# Side-chain changes in a minibinder against prefoldin subunit 1

The binder covers a helix of Hanseniaspora prefoldin subunit 1 and the neighboring β-hairpin. Its first strand pairs with the hairpin's edge, its other strands lie against the helix, and its own helices flank the hairpin. All structures and binding outcomes here come from computational prediction, not experiment.

Target: MAVTEQDQRELSISQQQLVQLNQQKQLLKLTETELIEKNNKDYIYTGIGKAFFKQNKQDFQKQIKDNTDMIDEHLNAIHKKIDIISKK

Starting binder, 81 residues: SLSLLKLLRRLKYTFYESDDGDEFVVIAIFAGDDDGILKVVVKFSKDFMDAVMDGDDDELDEFLRIILKAIAKKIKKEKKS

Co-folded model of the target and the binder:
């Protein structure tokens, strides 16, 4: 059974999503290493442009975990989609 | 200049005080175009960061300029590799 043009577009989109999500996950891992593991204080500062604020390190770490879990959920869904397309 | 203003509004960074309190460590982590992740680390003296955090606009502008310059240098260096 031949792979359709729509199947090829869906596969390409899914592969791009995998790259982007894995890159986001690597960003989160490096963030944890640099800002959680290397920082001995209980707080961290976050800045956006000229605005910055102090936040609890434990809360920041929880945000990293929650974002990582969300990314893993998306990766699992994309892998299932790719498996379906690849079995054609 | 318009591109620089847009970048300034979107610049995200984090920083923390060193263990001995002598410095602040500023970290910006961002995605490169080719699957790479780029990290910039800039250290500032406590006296300078105290002025920045106290809301001195001239010191805040200098703080952001130094970080942006370090990011630009990192991007240029990675393109040569």
């Amino acid at each position: 059974m031949a792979v359709t043009e729509q199947d090829q577009r869906e596969l390409s989109i899914s592969q791009q999503q995998l790259v982007q999500l894995n890159q986001q996950k690597q960003l989160l891992k490096l963030t944890e290493t640099e800002l959680i593991e290397k920082n001995n204080k209980d707080y961290i500062y976050t800045g956006i442009g000229k605005a910055f604020f102090k936040q609890n390190k434990q809360d920041f770490q929880k945000q990293i975990k929650d974002n990582t879990d969300m990314i893993d959920e998306h990766l699992n869904a994309i892998h299932k989609k790719i498996d379906i397309i690849s079995k054609k | 200049s318009l591109s620089l203003l847009k970048l300034l509004r979107r610049l995200k960074y984090t920083f923390y005080e060193s263990d001995d309190g002598d410095e602040f460590v500023v970290i910006a982590i961002f995605a490169g175009d080719d699957d790479g992740i780029l990290k910039v680390v800039v250290k500032f003296s406590k006296d300078f960061m105290d002025a920045v955090m106290d809301g001195d606009d001239d010191e805040l502008d200098e703080f952001l300029r130094i970080i942006l310059k370090a990011i630009a240098k990192k991007i240029k260096k990675e393109k040569k590799s």

Each design changes the template, the best binder so far, and is compared with it.

## The paired strand and its flanks

The first design combines E17P with D35Y. E17, in strand 1, hydrogen-bonds to target Y43, while D35, in strand 3, grazes the target helix. The pair is favored by the calculation and becomes the template. P17 packs against target K41 and Y43, and Y35 makes no lasting contact. Proline may suit this end of the strand by stiffening it, though neither change is isolated.

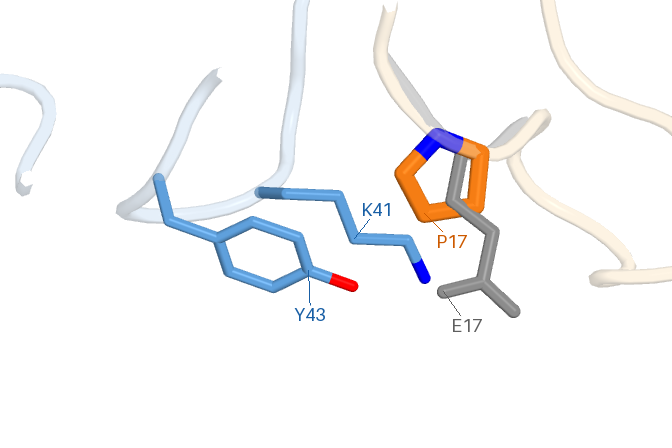
E17P beside target K41 and Y43, with the old side chain gray, the new one orange and target residues blue. In every panel, a dashed line is a polar contact in that particular model; the description keeps to bonds found in a majority of the models.

Y13F and F15L alter strand 1, where Y13 pairs with target G47 and hydrogen-bonds to the G49 backbone, and F15 packs on target Y45 and F52. The predicted loss is large, and no reliable complex emerges. Removing the tyrosine hydroxyl, which probably makes the G49 bond, is one possible cause.

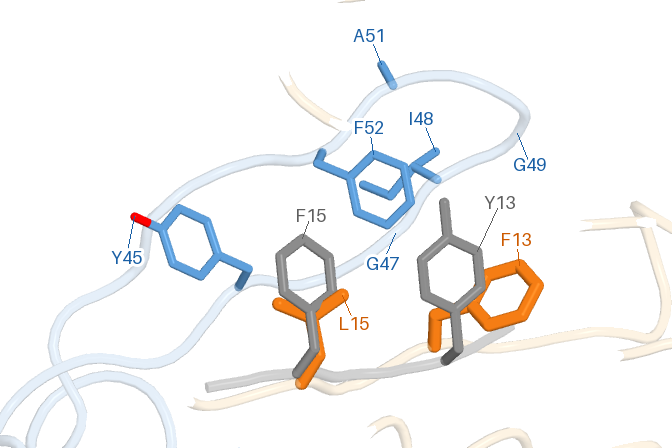
Y13F and F15L with target Y45, G47, G49 and F52.

The next design pairs Y13F, again beside target G47 and G49, with G21D in a loop away from the target. It is strongly disfavored by the calculation and cannot be placed with confidence. Suspicion falls on the shared Y13F, although losing a loop glycine could also strain the fold.

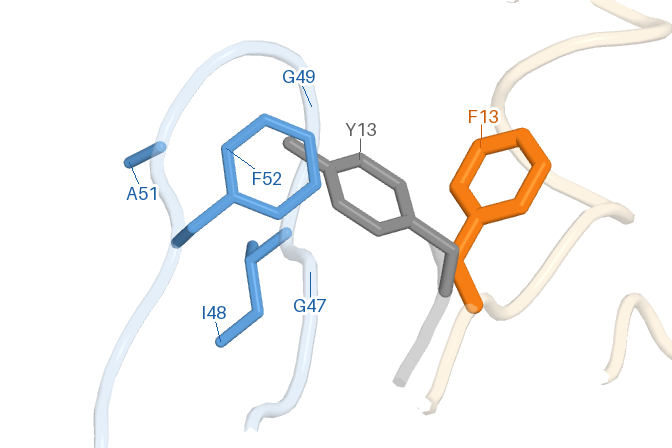
Y13F with target G47, I48 and G49.

K12L replaces a strand 1 lysine lying on target I48, and L60I a helix 3 leucine lying on target K50. Together they are predicted to bind much worse. L12 only brushes target G47. I60 still meets K50, but binder D57 loses its salt bridge to that lysine. Branched side chains may fit these sites less well.

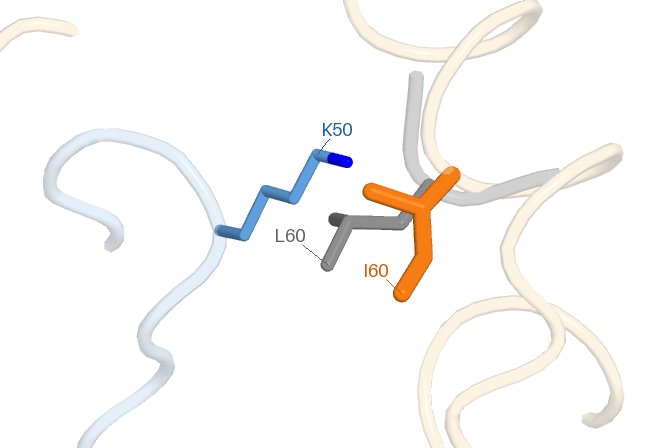
L60I beside target K50, with the old binder laid onto the new pose.

## The helix face and central strand

L8F changes a helix 1 residue that scarcely reaches target G49, while I29R replaces a strand 2 isoleucine packed on target L27, L30, T31 and E34. The result is computed to be unfavorable. Neither new residue holds a contact, and charged arginine probably suits this largely nonpolar patch poorly.

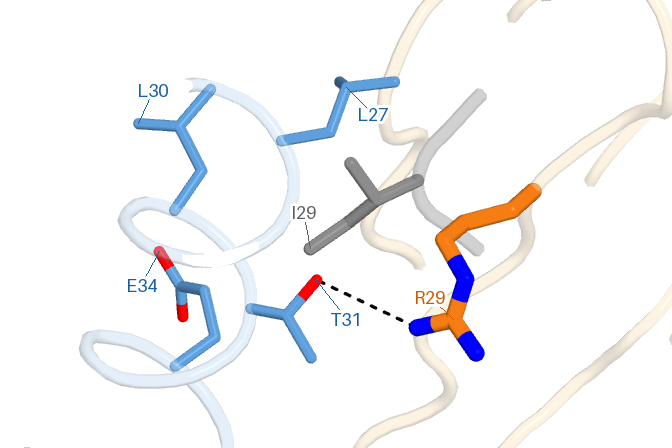
I29R with target L27, L30, T31 and E34.

Y13R and F15E put charges in place of the aromatics that meet target G47, Y45 and F52. The pair is predicted to be severely damaging and yields no dependable pose. Burying charges against backbone and aromatic rings is likely to be costly.

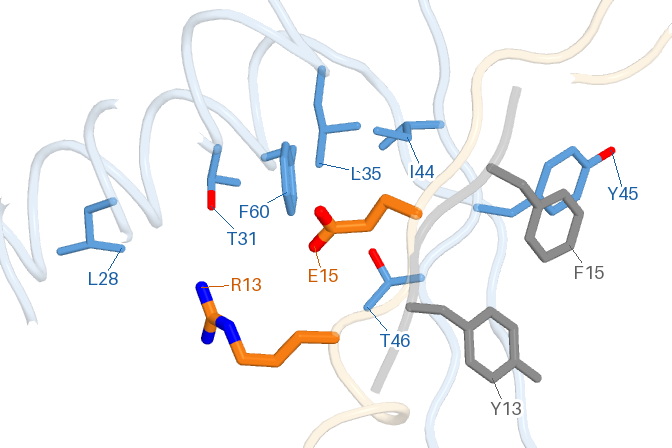
Y13R and F15E laid onto the earlier pose, near target I44, Y45 and T46.

I29M revisits the patch around target L27 and L30, and D61G removes a helix 3 salt bridge to target K50. The calculation strongly disfavors this design, leaving its placement uncertain. Methionine may pack less firmly, or glycine may weaken both the helix and its electrostatic attraction.

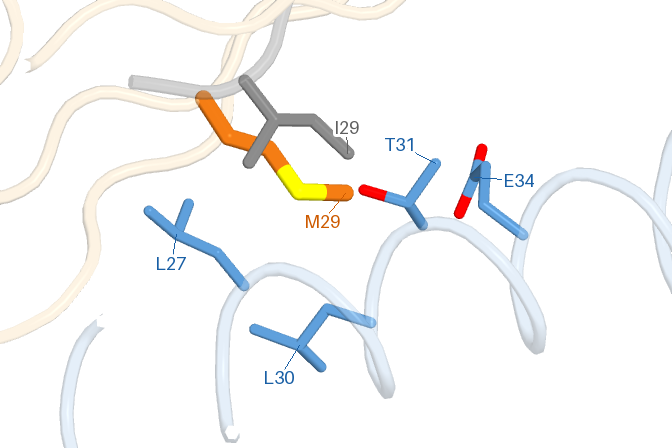
I29M with target L27, L30, T31 and E34.

R9K alters a helix 1 residue at the fringe of target I48 and G49. Y16V shortens a tyrosine that packs on target L35, N39 and I44 and hydrogen-bonds to the E34 backbone. A large predicted loss follows. K9 has no stable contact, and V16 retains N39 and I44 but loses L35 and E34, suggesting that valine is too short to reach the helix.

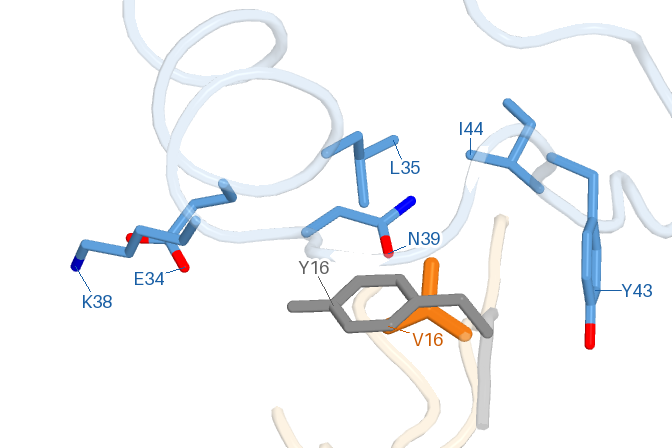
Y16V with target E34, L35, N39 and I44.

T14H and F15L change neighbors in strand 1: T14 touches target L35, I44 and T46, and F15 touches target Y45 and F52. This design is predicted to bind better and becomes the template. H14 reaches target F60 and hydrogen-bonds to T46, plausibly filling the space between helix and hairpin. L15 keeps the phenylalanine's contacts, further implicating Y13F in the earlier loss with F15L.

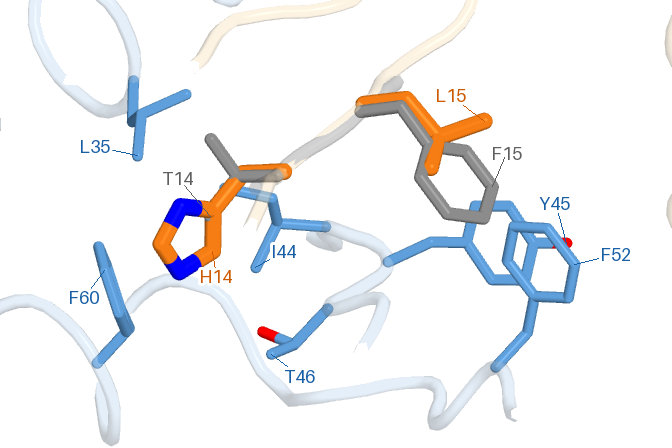
T14H and F15L with target L35, Y45, T46, F52 and F60.

## Nonpolar contacts across the sheet

I27L changes a strand 2 residue on target E34 and L35, and L64M a helix 3 residue on target G49 and K50. The combination is disfavored by the calculation. L27 of the binder keeps its partners, whereas M64 only skims G49, so looser packing at the hairpin turn may be responsible.

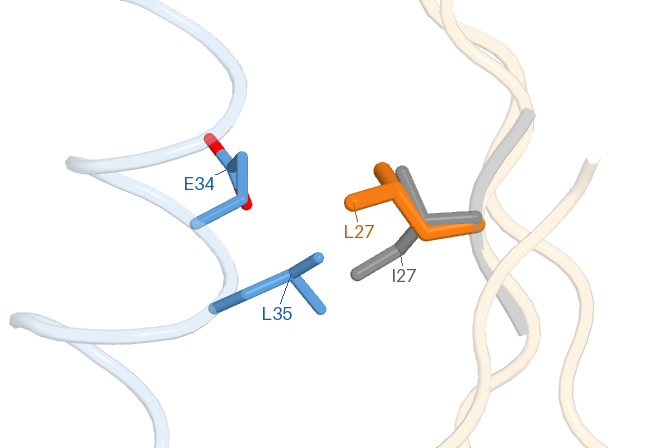
I27L with target E34 and L35.

L15D replaces the leucine on target Y45 and F52, while A31G trims a strand 2 alanine that just reaches target L27. Predicted binding is far worse, with no credible pose. As with glutamate, an acid probably sits badly on the aromatic patch, and glycine may also loosen the sheet.

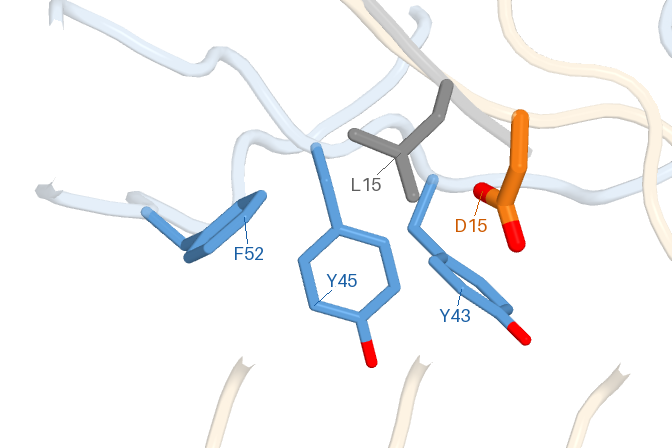
L15D laid onto the earlier pose, near target Y43, Y45 and F52.

Y13F now accompanies S18R. Y13 contacts target G47, G49 and F52, and loop residue S18 lies just within reach of target K41. The pair is computed to be highly unfavorable and has no well-defined placement. The missing hydroxyl is again a candidate, as is repulsion between R18 and K41.

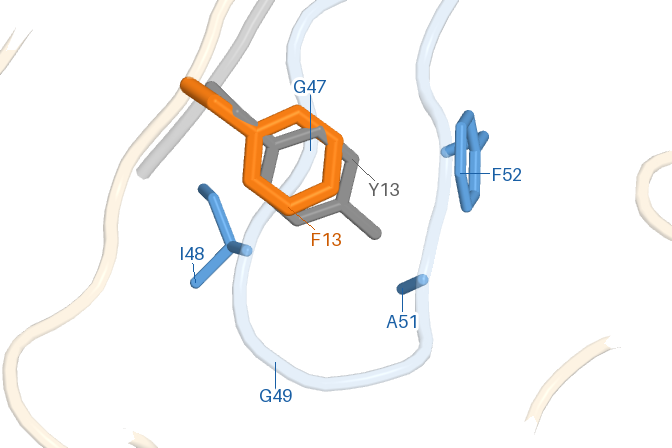
Y13F with target G47, G49 and F52.

Y13K and Y16I remove both the tyrosine bonded to target G49 and the one bonded to target E34. The predicted damage is severe, and no convincing complex forms. Neither replacement seems able to reproduce a flat ring with a polar tip.

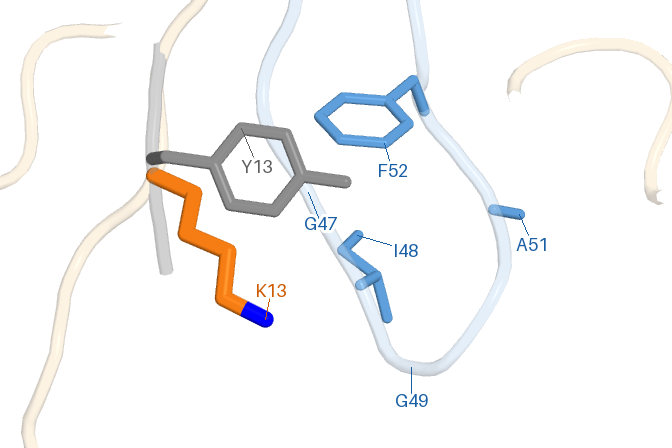
Y13K with target G47, G49 and F52.

L15F restores the ring against target Y45 and F52, and I37V shortens a strand 3 residue on target Q23, Q26 and L27. The pair gives a predicted gain and is carried forward as the template. Both positions keep their partners, and binder D57 regains a salt bridge to target K50. The contacts do not reveal which change matters.

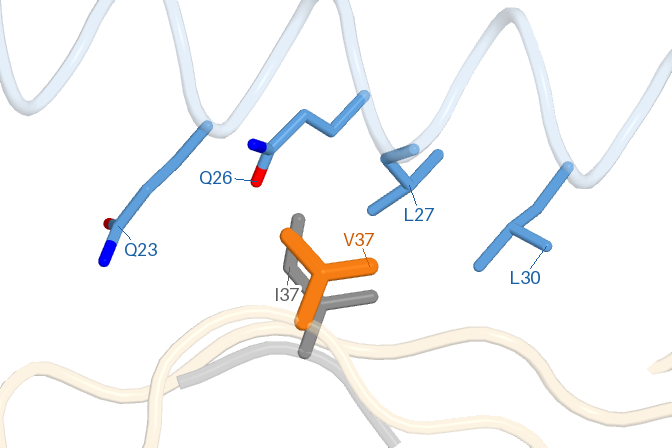
I37V with target Q23, Q26, L27 and L30.

## The groove and interface rim

H14S shrinks the histidine touching target L35, I44, T46 and F60, while A31P alters the slight contact with target L27. The design is predicted to be tolerated, with no clear difference, and the template stays. S14 retains only L35 and I44, and P31 remains peripheral. Histidine thus seems dispensable here, unless new packing by binder Y13, I29 and Y35 compensates.

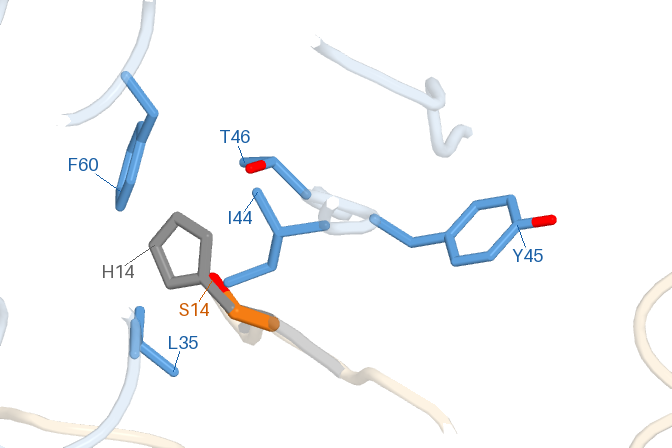
H14S with target L35, I44, T46 and F60.

Y13F, at target G47 and G49, is combined with Y35P, at a position without steady contact. This design is predicted to bind worse. P35 grazes target Q23, while F13 still pairs with G47 and packs on F52 but lacks the G49 hydrogen bond. That supports a role for the hydroxyl.

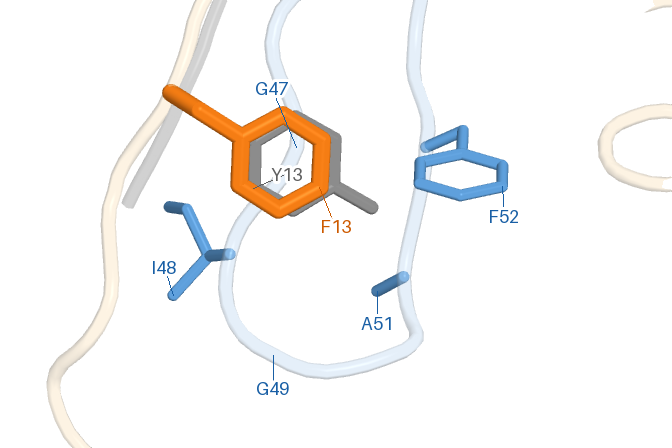
Y13F with target G47, G49 and F52.

F15L, on target Y45 and F52, is next joined by L60Q, on target K50. The calculation finds little difference. L15 preserves the packing and Q60 hydrogen-bonds to the K50 backbone, perhaps offsetting the lost bonds from binder L11 to target G49 and from D57 to K50.

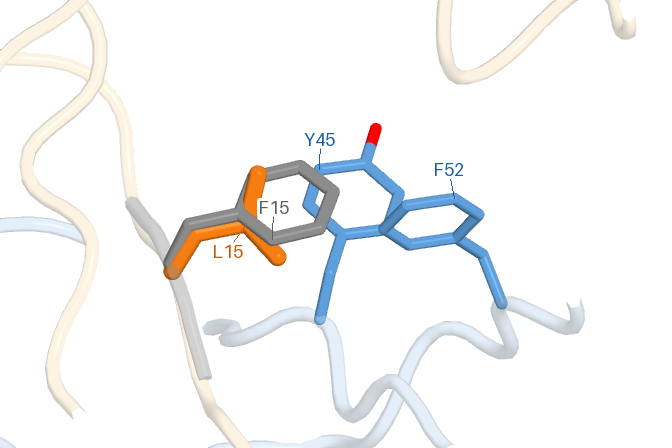
F15L with target Y45 and F52.

I27V shortens the side chain on target E34 and L35, and Y35P again replaces the noncontacting tyrosine. The pair is computed to be neutral. V27 keeps both partners, and P35 lightly meets the helix. Tolerance of proline here points to Y13F as the source of their joint loss.

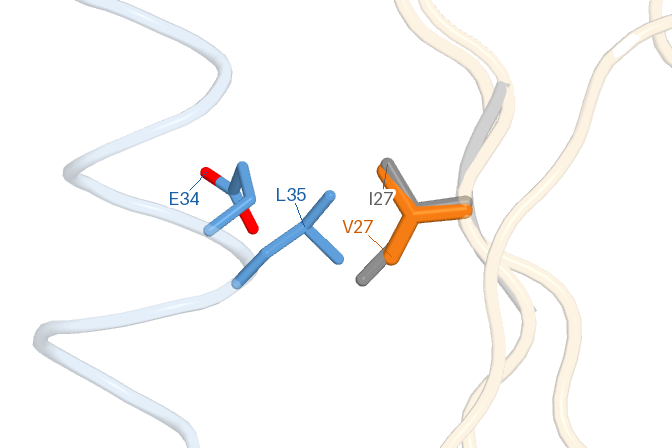
I27V with target E34 and L35.

K12R changes a lysine now only skirting target T46 through I48, alongside L60Q on target K50. Predicted binding is essentially unchanged. R12 packs on I48 and Q60 on K50, while the binder's L11 and D57 bonds again disappear. Both sites appear to accept long polar side chains.

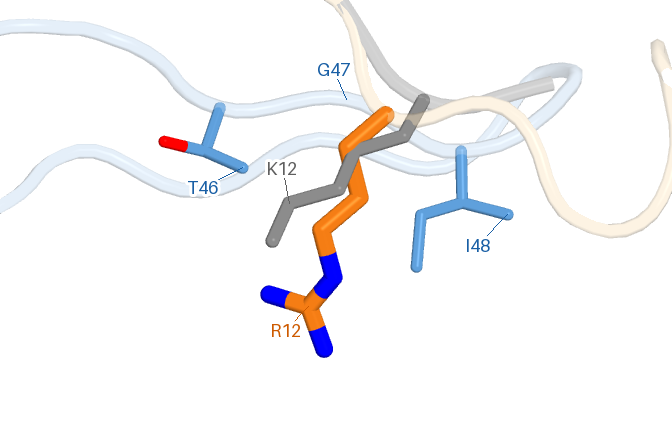
K12R with target T46, G47 and I48.

## What the target favors

The best design carries T14H, E17P, D35Y and I37V. It has a confidently modelled interface and is predicted to bind far better than the start.

Final binder: SLSLLKLLRRLKYHFYPSDDGDEFVVIAIFAGDDYGVLKVVVKFSKDFMDAVMDGDDDELDEFLRIILKAIAKKIKKEKKS

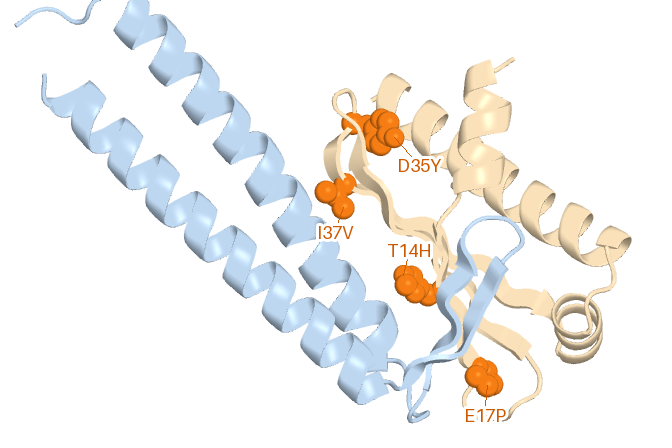
The final complex, with the target pale blue, the binder pale orange and side chains that differ from the start as orange spheres.

The predictions favor a binder strand paired with target Y45 through G49. Binder position 13 prefers tyrosine: every design replacing it fares worse, although each carries another change. Position 15 needs a nonpolar side chain, phenylalanine or leucine, against target Y45 and F52, and Y16 bridges to the target helix. Histidine at 14 and proline at 17 each belong to a favored pair, though serine at 14 is tolerated.

Against the target helix, the predictions favor branched nonpolar residues: isoleucine or valine at binder positions 27 and 37, and isoleucine at 29. Near target K50, they support keeping binder D61 and L64, with leucine or glutamine at 60. Position 35 is permissive. The changes to avoid, all judged in pairs, are charges at 13, 15 or 29, small aliphatic residues at 16, and loss of the hydroxyl at 13.